Fitting an antibody to a mixed surface on a fibronectin-binding protein

How does an antibody cover a greasy patch without leaving the polar groups around it stripped of water and short of partners? That is the problem posed by this site on a fibronectin-binding protein from Hyphomicrobiales, where strands and loops set aromatic and aliphatic side chains among acids, bases and amides.

The target sequence is: MIRTICAVLALNLAAPALADTLKLASTYDEVGTNADGSKYTGTATVDVISDTTFSIKWKIGSTVYSGFGMRRGDMLAATYQVNGQPGLIIYTVGDGGVLTGNWSIRGENGNGTDRLTPRN

The starting antibody Fv is: VH: QVQLQESGPGLVKPSQTLSLTCSFSGFSISNVTIIAGWIRQPSGKGLEWLAHITGNDEKYYNPSLKSRLTISKDTSKNQVSLKITSVTAADTAVYFCARSKIMSDYIDSWGQGTLVTVSS VL: DIQMTQSTSSLSASVGDRVTITCRASQSIESSLNWYQQKPGKAVKLLIYWASNLKSGVPSRFSGSGSGTDYTLTISSLQQEDFATYFCQQFDELPLTFGQGTKLEIK

Predicted structure:
Amino acid sequence: MIRTICAVLALNLAAPALADTLKLASTYDEVGTNADGSKYTGTATVDVISDTTFSIKWKIGSTVYSGFGMRRGDMLAATYQVNGQPGLIIYTVGDGGVLTGNWSIRGENGNGTDRLTPRN
Amino acid sequence: QVQLQESGPGLVKPSQTLSLTCSFSGFSISNVTIIAGWIRQPSGKGLEWLAHITGNDEKYYNPSLKSRLTISKDTSKNQVSLKITSVTAADTAVYFCARSKIMSDYIDSWGQGTLVTVSS
Amino acid sequence: DIQMTQSTSSLSASVGDRVTITCRASQSIESSLNWYQQKPGKAVKLLIYWASNLKSGVPSRFSGSGSGTDYTLTISSLQQEDFATYFCQQFDELPLTFGQGTKLEIK
């Protein structure tokens, strides 16, 4: 008498670890450099939209730039506009929630830097 | 070499329109990061910001004069112009054109200035 | 509008002196402040931007400091070519506004 064994393989596909709720501060102190090396300072405010998306405003002097961003792992990417040209910034999340990034604007040669320190 | 050169009428009668032109060399005012503007200084007095225009043709005016001011640019001539309507003796000043870069918000280049006298 | 006040309109000093020029804003401007030098017959020159950054080509004897509403420009050892009028300028909001100027004169 031959015994038929039917094994049901339950494949437990772990979804990619959903990004934990992004723990962004609501306000940051900002320092950065333009592509020509000149320095600037400012503030940034962040509104979380979803588990992985946010809006951000950078105030640099008298100008406010508005962006939409998303997080993937330790990286955040955001878009913005400068004088009708698209801009991109990529931040890496570091110790203490400090965001360190590089930005570029279409039509400019080179990259700027930006560092956001939580103000809490 | 970056140079800014103002051109103006020298003498204007009260109630007329004052027209100024600034010619730029060494860079293009169509650059998305360039801001061009106008500042004046009455004799023995402080500096007064009048207006600026961005690479995307966004225009900003000093509210105290904005009904009388018109700033424009002509990218084909690499020029920025300012008009001030209904002038009085209070508009007698040295007029400077100025360049700044977005995100820096400082004036990195000034013209030599042109004197405009409003007199009968 | 943000008012910028340079309470000293004229200051006398000698070559070699340390000079401090002050500027006060009517509200906090978070270091959004520049310093300019003006000499008769010459283009206005940027010295210090964002309160404390020395513009390239400006001698290291110039420095800026301050925060909030109170800012200073310091010349550590005055030279003959430094006799000029100095203006602060805020850029925290429009309209951009300037201090009235401090004329630095030879004693």

All structures here are computer models, and every effect on binding is predicted by scoring them, not measured. Antibody residues carry the label HC or LC, for heavy or light chain, and unlabelled residues belong to the target. Numbering runs sequentially along each chain. Each mutant is built on and compared with the baseline, the best design so far.

The first mutant combines HC N31D, HC T54A and LC Y49V. HC Asn31 and HC Thr54 only graze Glu108 and Asn83, respectively, while LC Tyr49, a framework residue, lies against Lys39 and hydrogen-bonds to its backbone. The mutant scores below the baseline. It cannot be placed reliably on the target, so blaming valine's short reach and missing hydroxyl is only a guess.

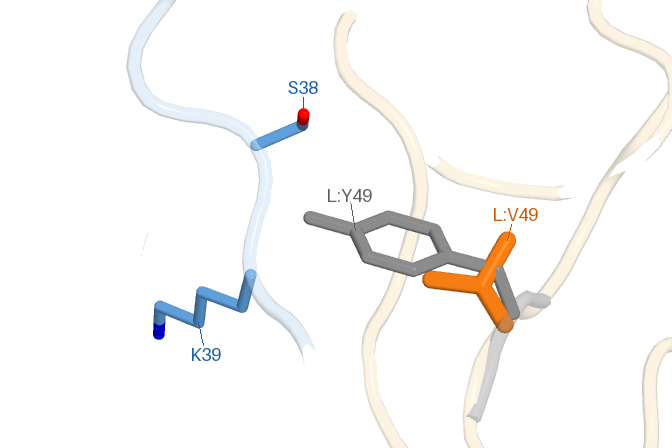
LC Y49V is overlaid on the starting pose near Ser38 and Lys39, with the old side chain gray, the new one orange and target residues blue. Dashes in these pictures mark polar contacts in a single prediction; the text follows the consensus of the predictions, so the two can differ.

Next come LC N53R and LC F91M. LC Asn53 rests against Lys39, and LC Phe91 covers Gly61 while making a backbone hydrogen bond with Ser62. The pair is predicted to be harmful. No trustworthy pose emerges, though an arginine beside a lysine and the loss of a flat ring over glycine are both plausible costs.

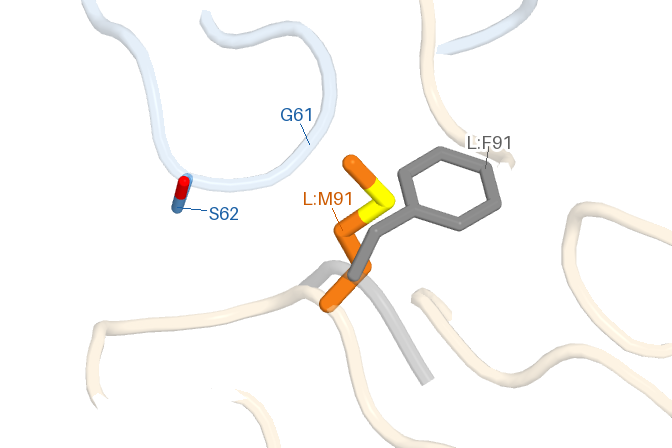
LC F91M is shown with Gly61 and Ser62.

LC E30R and LC E93D alter two peripheral acids. LC Glu30 brushes Thr41 and Thr43, and LC Glu93 brushes Ser62. The edits are predicted to be harmless but bring no gain, so they are not kept. LC Arg30 sits near the like charge of Lys59, which loses its salt bridge to LC Asp92. A new contact between HC Asn56 and Gly84 may partly compensate.

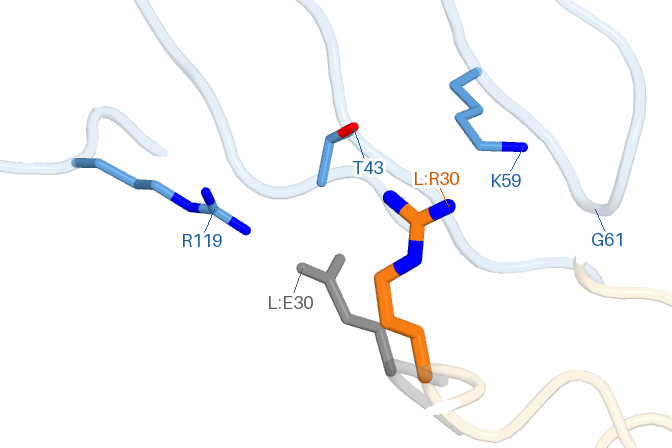
LC E30R is shown with Thr43, Lys59, Gly61 and Arg119.

Another mutant joins HC T33R in CDR-H1 to HC I102V and HC M103F in CDR-H3. HC Thr33 touches Glu108, HC Ile102 lies on Tyr65 and Val82, and HC Met103 meets Tyr65 and Trp103. The set is predicted to stabilize the complex and becomes the baseline.

HC Arg33 forms a salt bridge with Glu108, hydrogen-bonds to Asn34 and leans on Ile105. HC Phe103 keeps the methionine's partners and adds Tyr40, Ile60 and Val82, while HC Val102 holds the same contacts as before. Charge pairing and a better-filled hydrophobic patch probably outweigh two lost links, from HC Lys101 to Asp36 and from HC Asp105 to Ser62, but no single edit can take the credit.

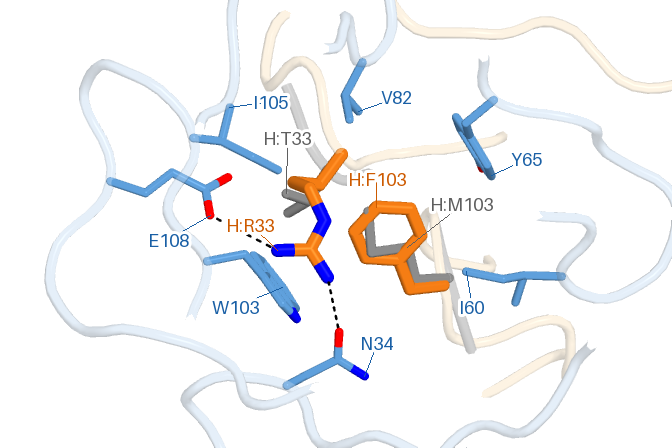
HC M103F and HC T33R are shown with Asn34, Ile60, Tyr65, Val82, Trp103, Ile105 and Glu108.

HC N56E arrives together with LC Y49H. HC Asn56, in CDR-H2, sits against Asn83, and LC Tyr49 still holds Lys39. This combination is expected to hurt. HC Glu56 touches Asn83 and Gly84, but LC His49 finds no lasting partner, suggesting that the smaller ring cannot reach as tyrosine does.

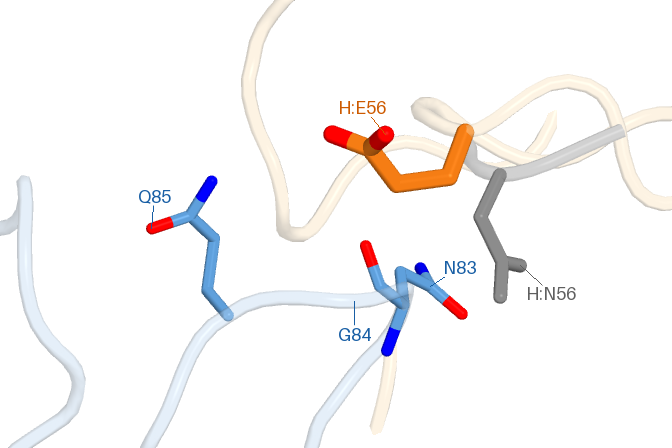
HC N56E is shown with Asn83, Gly84 and Gln85.

LC Y49H is then paired with HC K101N. HC Lys101 has no stable target contact in this baseline, whereas LC Tyr49 has its grip on Lys39. The mutant scores below the baseline. Neither new residue engages the target, so the lost tyrosine contacts are the likeliest cause, although removing a positive charge could also matter.

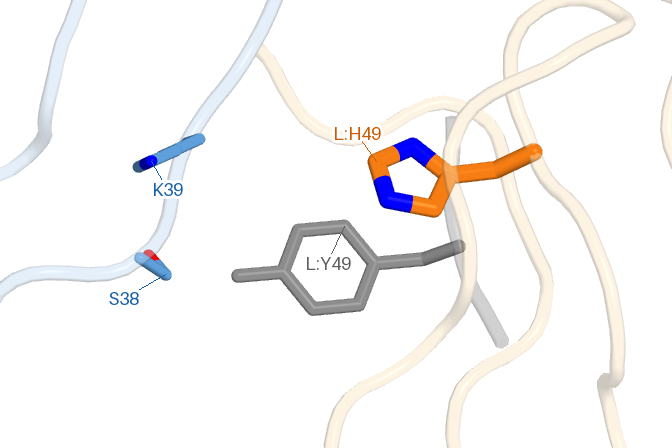
LC Y49H is shown with Ser38 and Lys39.

HC S104H and LC W50S enlarge one side chain and shrink another. HC Ser104 hydrogen-bonds to Asn34, and LC Trp50 in CDR-L2 spreads over Tyr40, Thr41 and Ile60. The mutant scores about level with the baseline and is not carried forward. HC His104 lies against Asn34 and hydrogen-bonds to Asp36 and Ser38, while LC Ser50 scarcely reaches Thr41. A polar gain may be cancelling a packing loss.

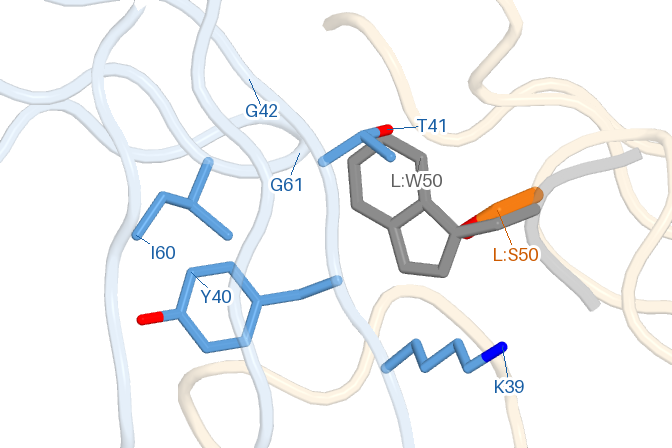
LC W50S is shown with Lys39, Tyr40, Thr41, Gly42, Ile60 and Gly61.

The next mutant carries LC E30Y, LC Y49H and LC D92I. In the current baseline, LC Glu30 forms a salt bridge with Arg119, LC Tyr49 holds Lys39, and LC Asp92 has both a salt bridge and a backbone hydrogen bond with Lys59. The edits are predicted to be very harmful. The model finds no dependable pose, but removing two acids that face basic residues, along with the tyrosine, plausibly undoes much of the light chain's hold.

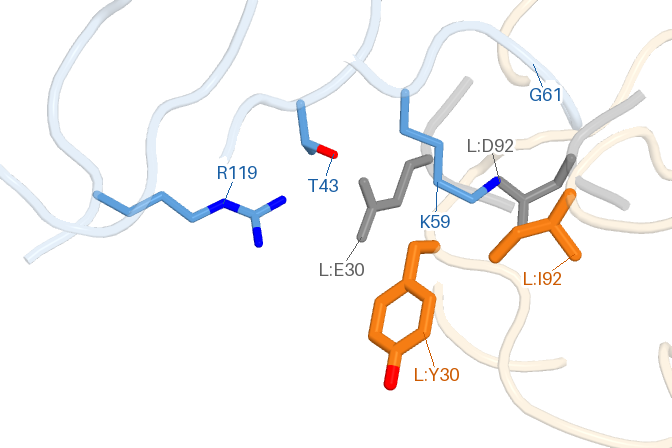
LC D92I and LC E30Y are shown with Thr43, Lys59, Gly61 and Arg119.

LC S31T in CDR-L1 and LC L96W in CDR-L3 replace residues that make no consistent contact with the target. They are predicted to be helpful, and both enter the baseline. LC Trp96 hydrogen-bonds to Ser62, LC Thr31 just reaches Thr41, and HC Asp105 regains its bond to the Ser62 backbone, though HC Arg33 slips off Ile105. The pair probably helps by securing the Ser62 loop, with the indole offering a donor that leucine lacks.

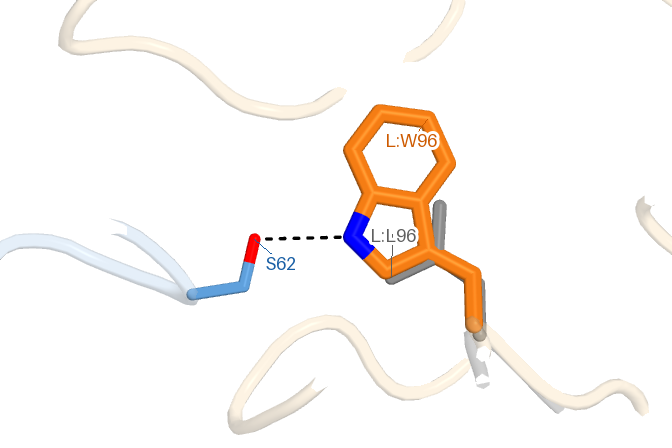
LC L96W is shown with Ser62.

HC R33Q and HC N56R remove one arginine and add another. HC Arg33 engages Glu108 and Asn34, and HC Asn56 lies along Asn83 and Gly84. This mutant scores far below the baseline. HC Gln33 still touches Glu108 but makes neither the salt bridge nor the hydrogen bond, while HC Arg56 finds no new partners. Some packing on Val82 and Tyr65 also goes. The losses at HC position 33 look the most costly, and a restored bridge from HC Lys101 to Asp36 does not rescue the design.

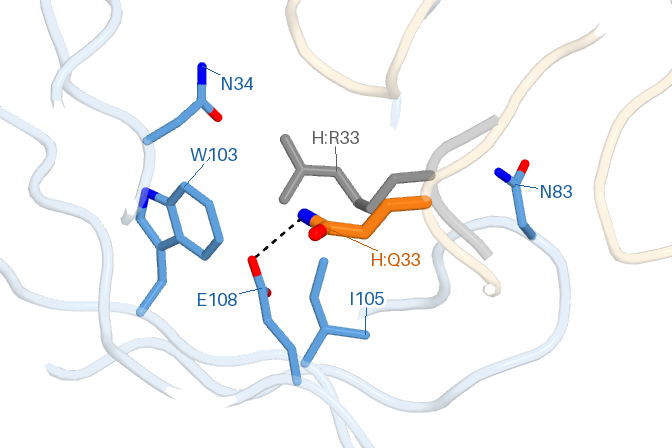
HC R33Q is shown with Asn34, Asn83, Trp103, Ile105 and Glu108.

LC E93D and LC L94I sit side by side in CDR-L3, where LC Glu93 skims Ser62 and LC Leu94 rests on it. They are predicted to be harmless, and the baseline stays as it is. Both replacements preserve the chemistry and the contacts, and an added hydrogen bond from LC Thr31 to Thr41 makes no evident difference.

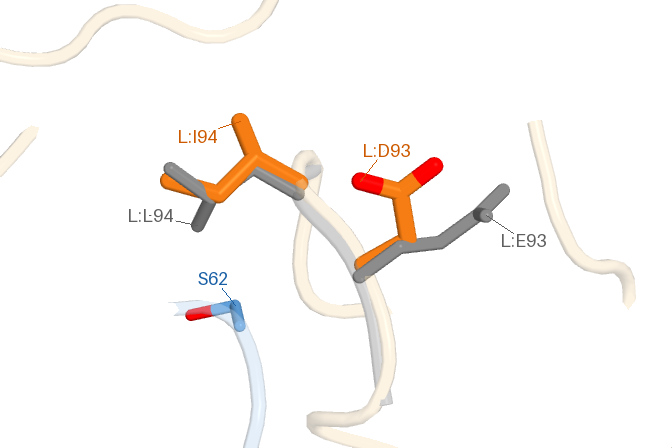
LC L94I and LC E93D are shown with Ser62.

HC G55S and HC S104K change two small residues. HC Gly55 grazes Asn83, and HC Ser104 now only brushes Asn34 and Ser38. The pair is expected to help, and both edits are kept. HC Ser55 remains marginal, but HC Lys104 runs along Asn34 to form a salt bridge with Asp36. Nearby, HC Phe103 gains a backbone hydrogen bond to Asn34 and HC Arg33 settles against Trp103 and Ile105, although HC Asp105 lets go of Ser62. The lysine is the likelier contributor, since it reaches Asp36 much as histidine does at this position.

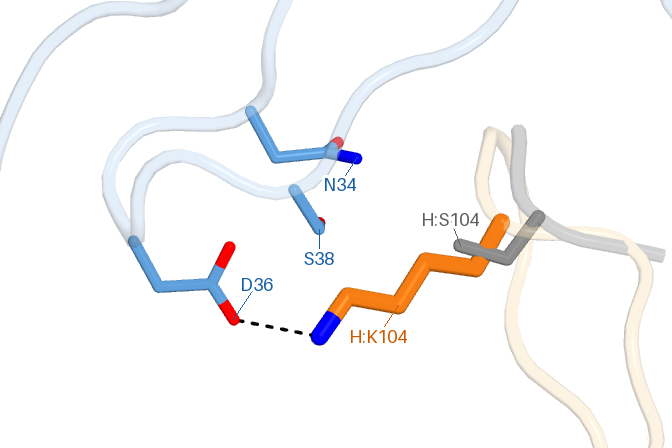
HC S104K is shown with Asn34, Asp36 and Ser38.

HC D105L, HC I107F and LC E30G come as a set. HC Asp105 lightly touches Ile60 and Gly61, HC Ile107 has no regular target partner, and LC Glu30 pairs with Arg119. The set is predicted to destabilize the complex. HC Leu105 nestles against Ile60, but HC Phe107 adds no contact, LC Gly30 gives up the salt bridge, and LC Leu94 leaves Ser62. The extra hydrophobic contact seems too little to cover those losses.

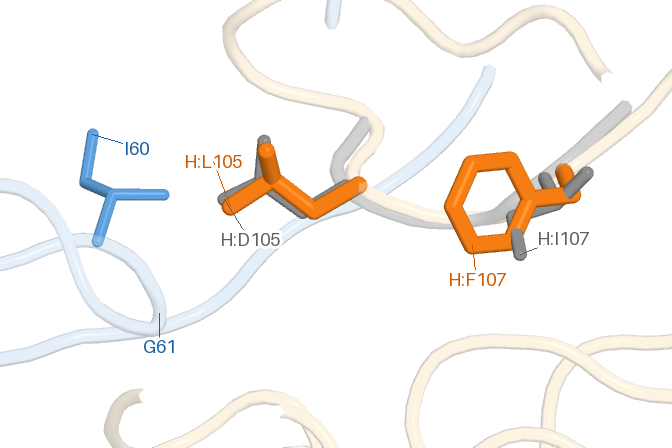
HC D105L and HC I107F are shown with Ile60 and Gly61.

HC R33S is combined with HC V102I. HC Arg33 contacts Asn34, Trp103, Ile105 and Glu108, and HC Val102 sits on Tyr65 and Val82. The mutant is expected to hurt badly. HC Ser33 hardly reaches Glu108, HC Ile102 keeps only Val82, and the backbone bond from HC Phe103 to Asn34 disappears. Taken with the glutamine mutant, this suggests that arginine's charge and length both matter, though neither mutant isolates it.

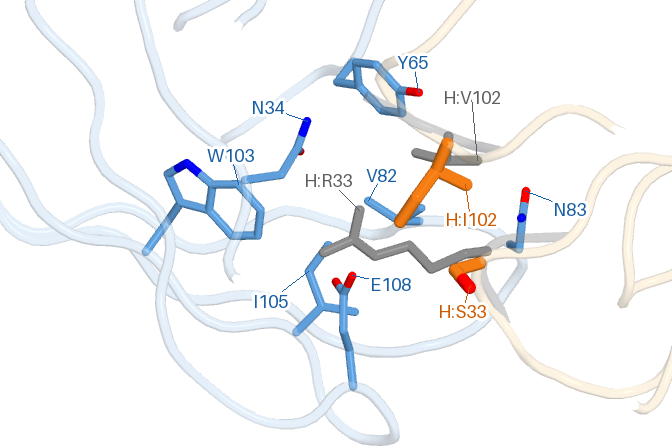
HC V102I and HC R33S are shown with Asn34, Tyr65, Val82, Asn83, Trp103, Ile105 and Glu108.

HC F103Y and LC W50I edit two aromatics. HC Phe103 sits among Ile60, Tyr65, Val82 and Trp103, and LC Trp50 covers Tyr40, Thr41 and Ile60. The mutant scores below the baseline. HC Tyr103 trades Val82 for Tyr40, LC Ile50 trades Ile60 for Lys39, and LC Thr31 loses a hydrogen bond to Thr41. A hydroxyl may be unwelcome in the hydrophobic patch, or the missing indole may be the cost.

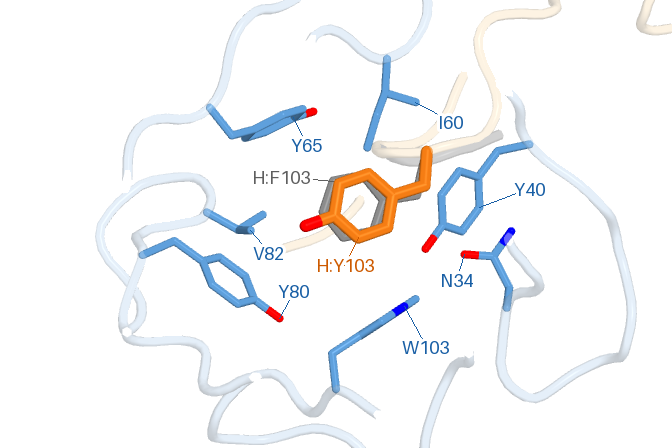
HC F103Y is shown with Asn34, Tyr40, Ile60, Tyr65, Tyr80, Val82 and Trp103.

The best design overall carries HC T33R, HC G55S, HC I102V, HC M103F, HC S104K, LC S31T and LC L96W. It scores far above the starting antibody, and its interface is modelled with confidence.

Its sequence is: VH: QVQLQESGPGLVKPSQTLSLTCSFSGFSISNVRIIAGWIRQPSGKGLEWLAHITSNDEKYYNPSLKSRLTISKDTSKNQVSLKITSVTAADTAVYFCARSKVFKDYIDSWGQGTLVTVSS VL: DIQMTQSTSSLSASVGDRVTITCRASQSIETSLNWYQQKPGKAVKLLIYWASNLKSGVPSRFSGSGSGTDYTLTISSLQQEDFATYFCQQFDELPWTFGQGTKLEIK

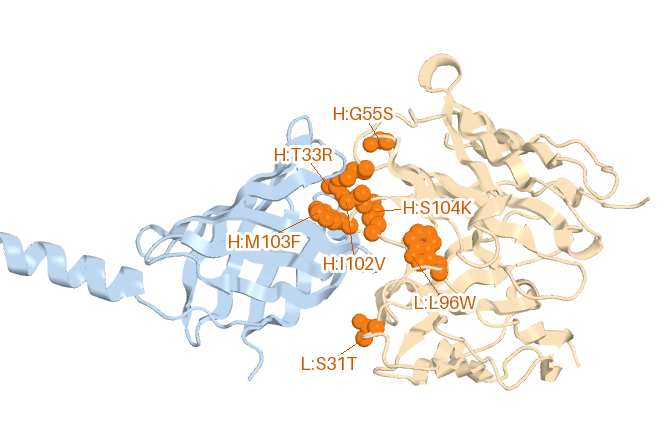
The whole final complex is shown with the target pale blue, the antibody pale orange and side chains that differ from the start as orange spheres.

The predictions favor a hydrophobic center ringed by matched charges. On the heavy chain, that means HC Phe103 and a compact aliphatic residue such as HC Val102 on the patch formed by Ile60, Tyr65, Val82 and Trp103. Beside them belong long, positive side chains: HC Arg33 for Glu108 and HC Lys104 for Asp36, both also touching Asn34.

On the light chain, they favor acids at LC positions 30 and 92 facing Arg119 and Lys59, LC Tyr49 against Lys39, and large aromatics at LC positions 50, 91 and 96 along the stretch from Ile60 to Ser62. Conservative edits at LC positions 93 and 94 appear tolerated. Since every mutant bundles edits, the warnings are inferences: avoid a shorter, neutral residue at HC position 33, a smaller one at LC position 49, and trading the rim's salt bridges for hydrophobic bulk.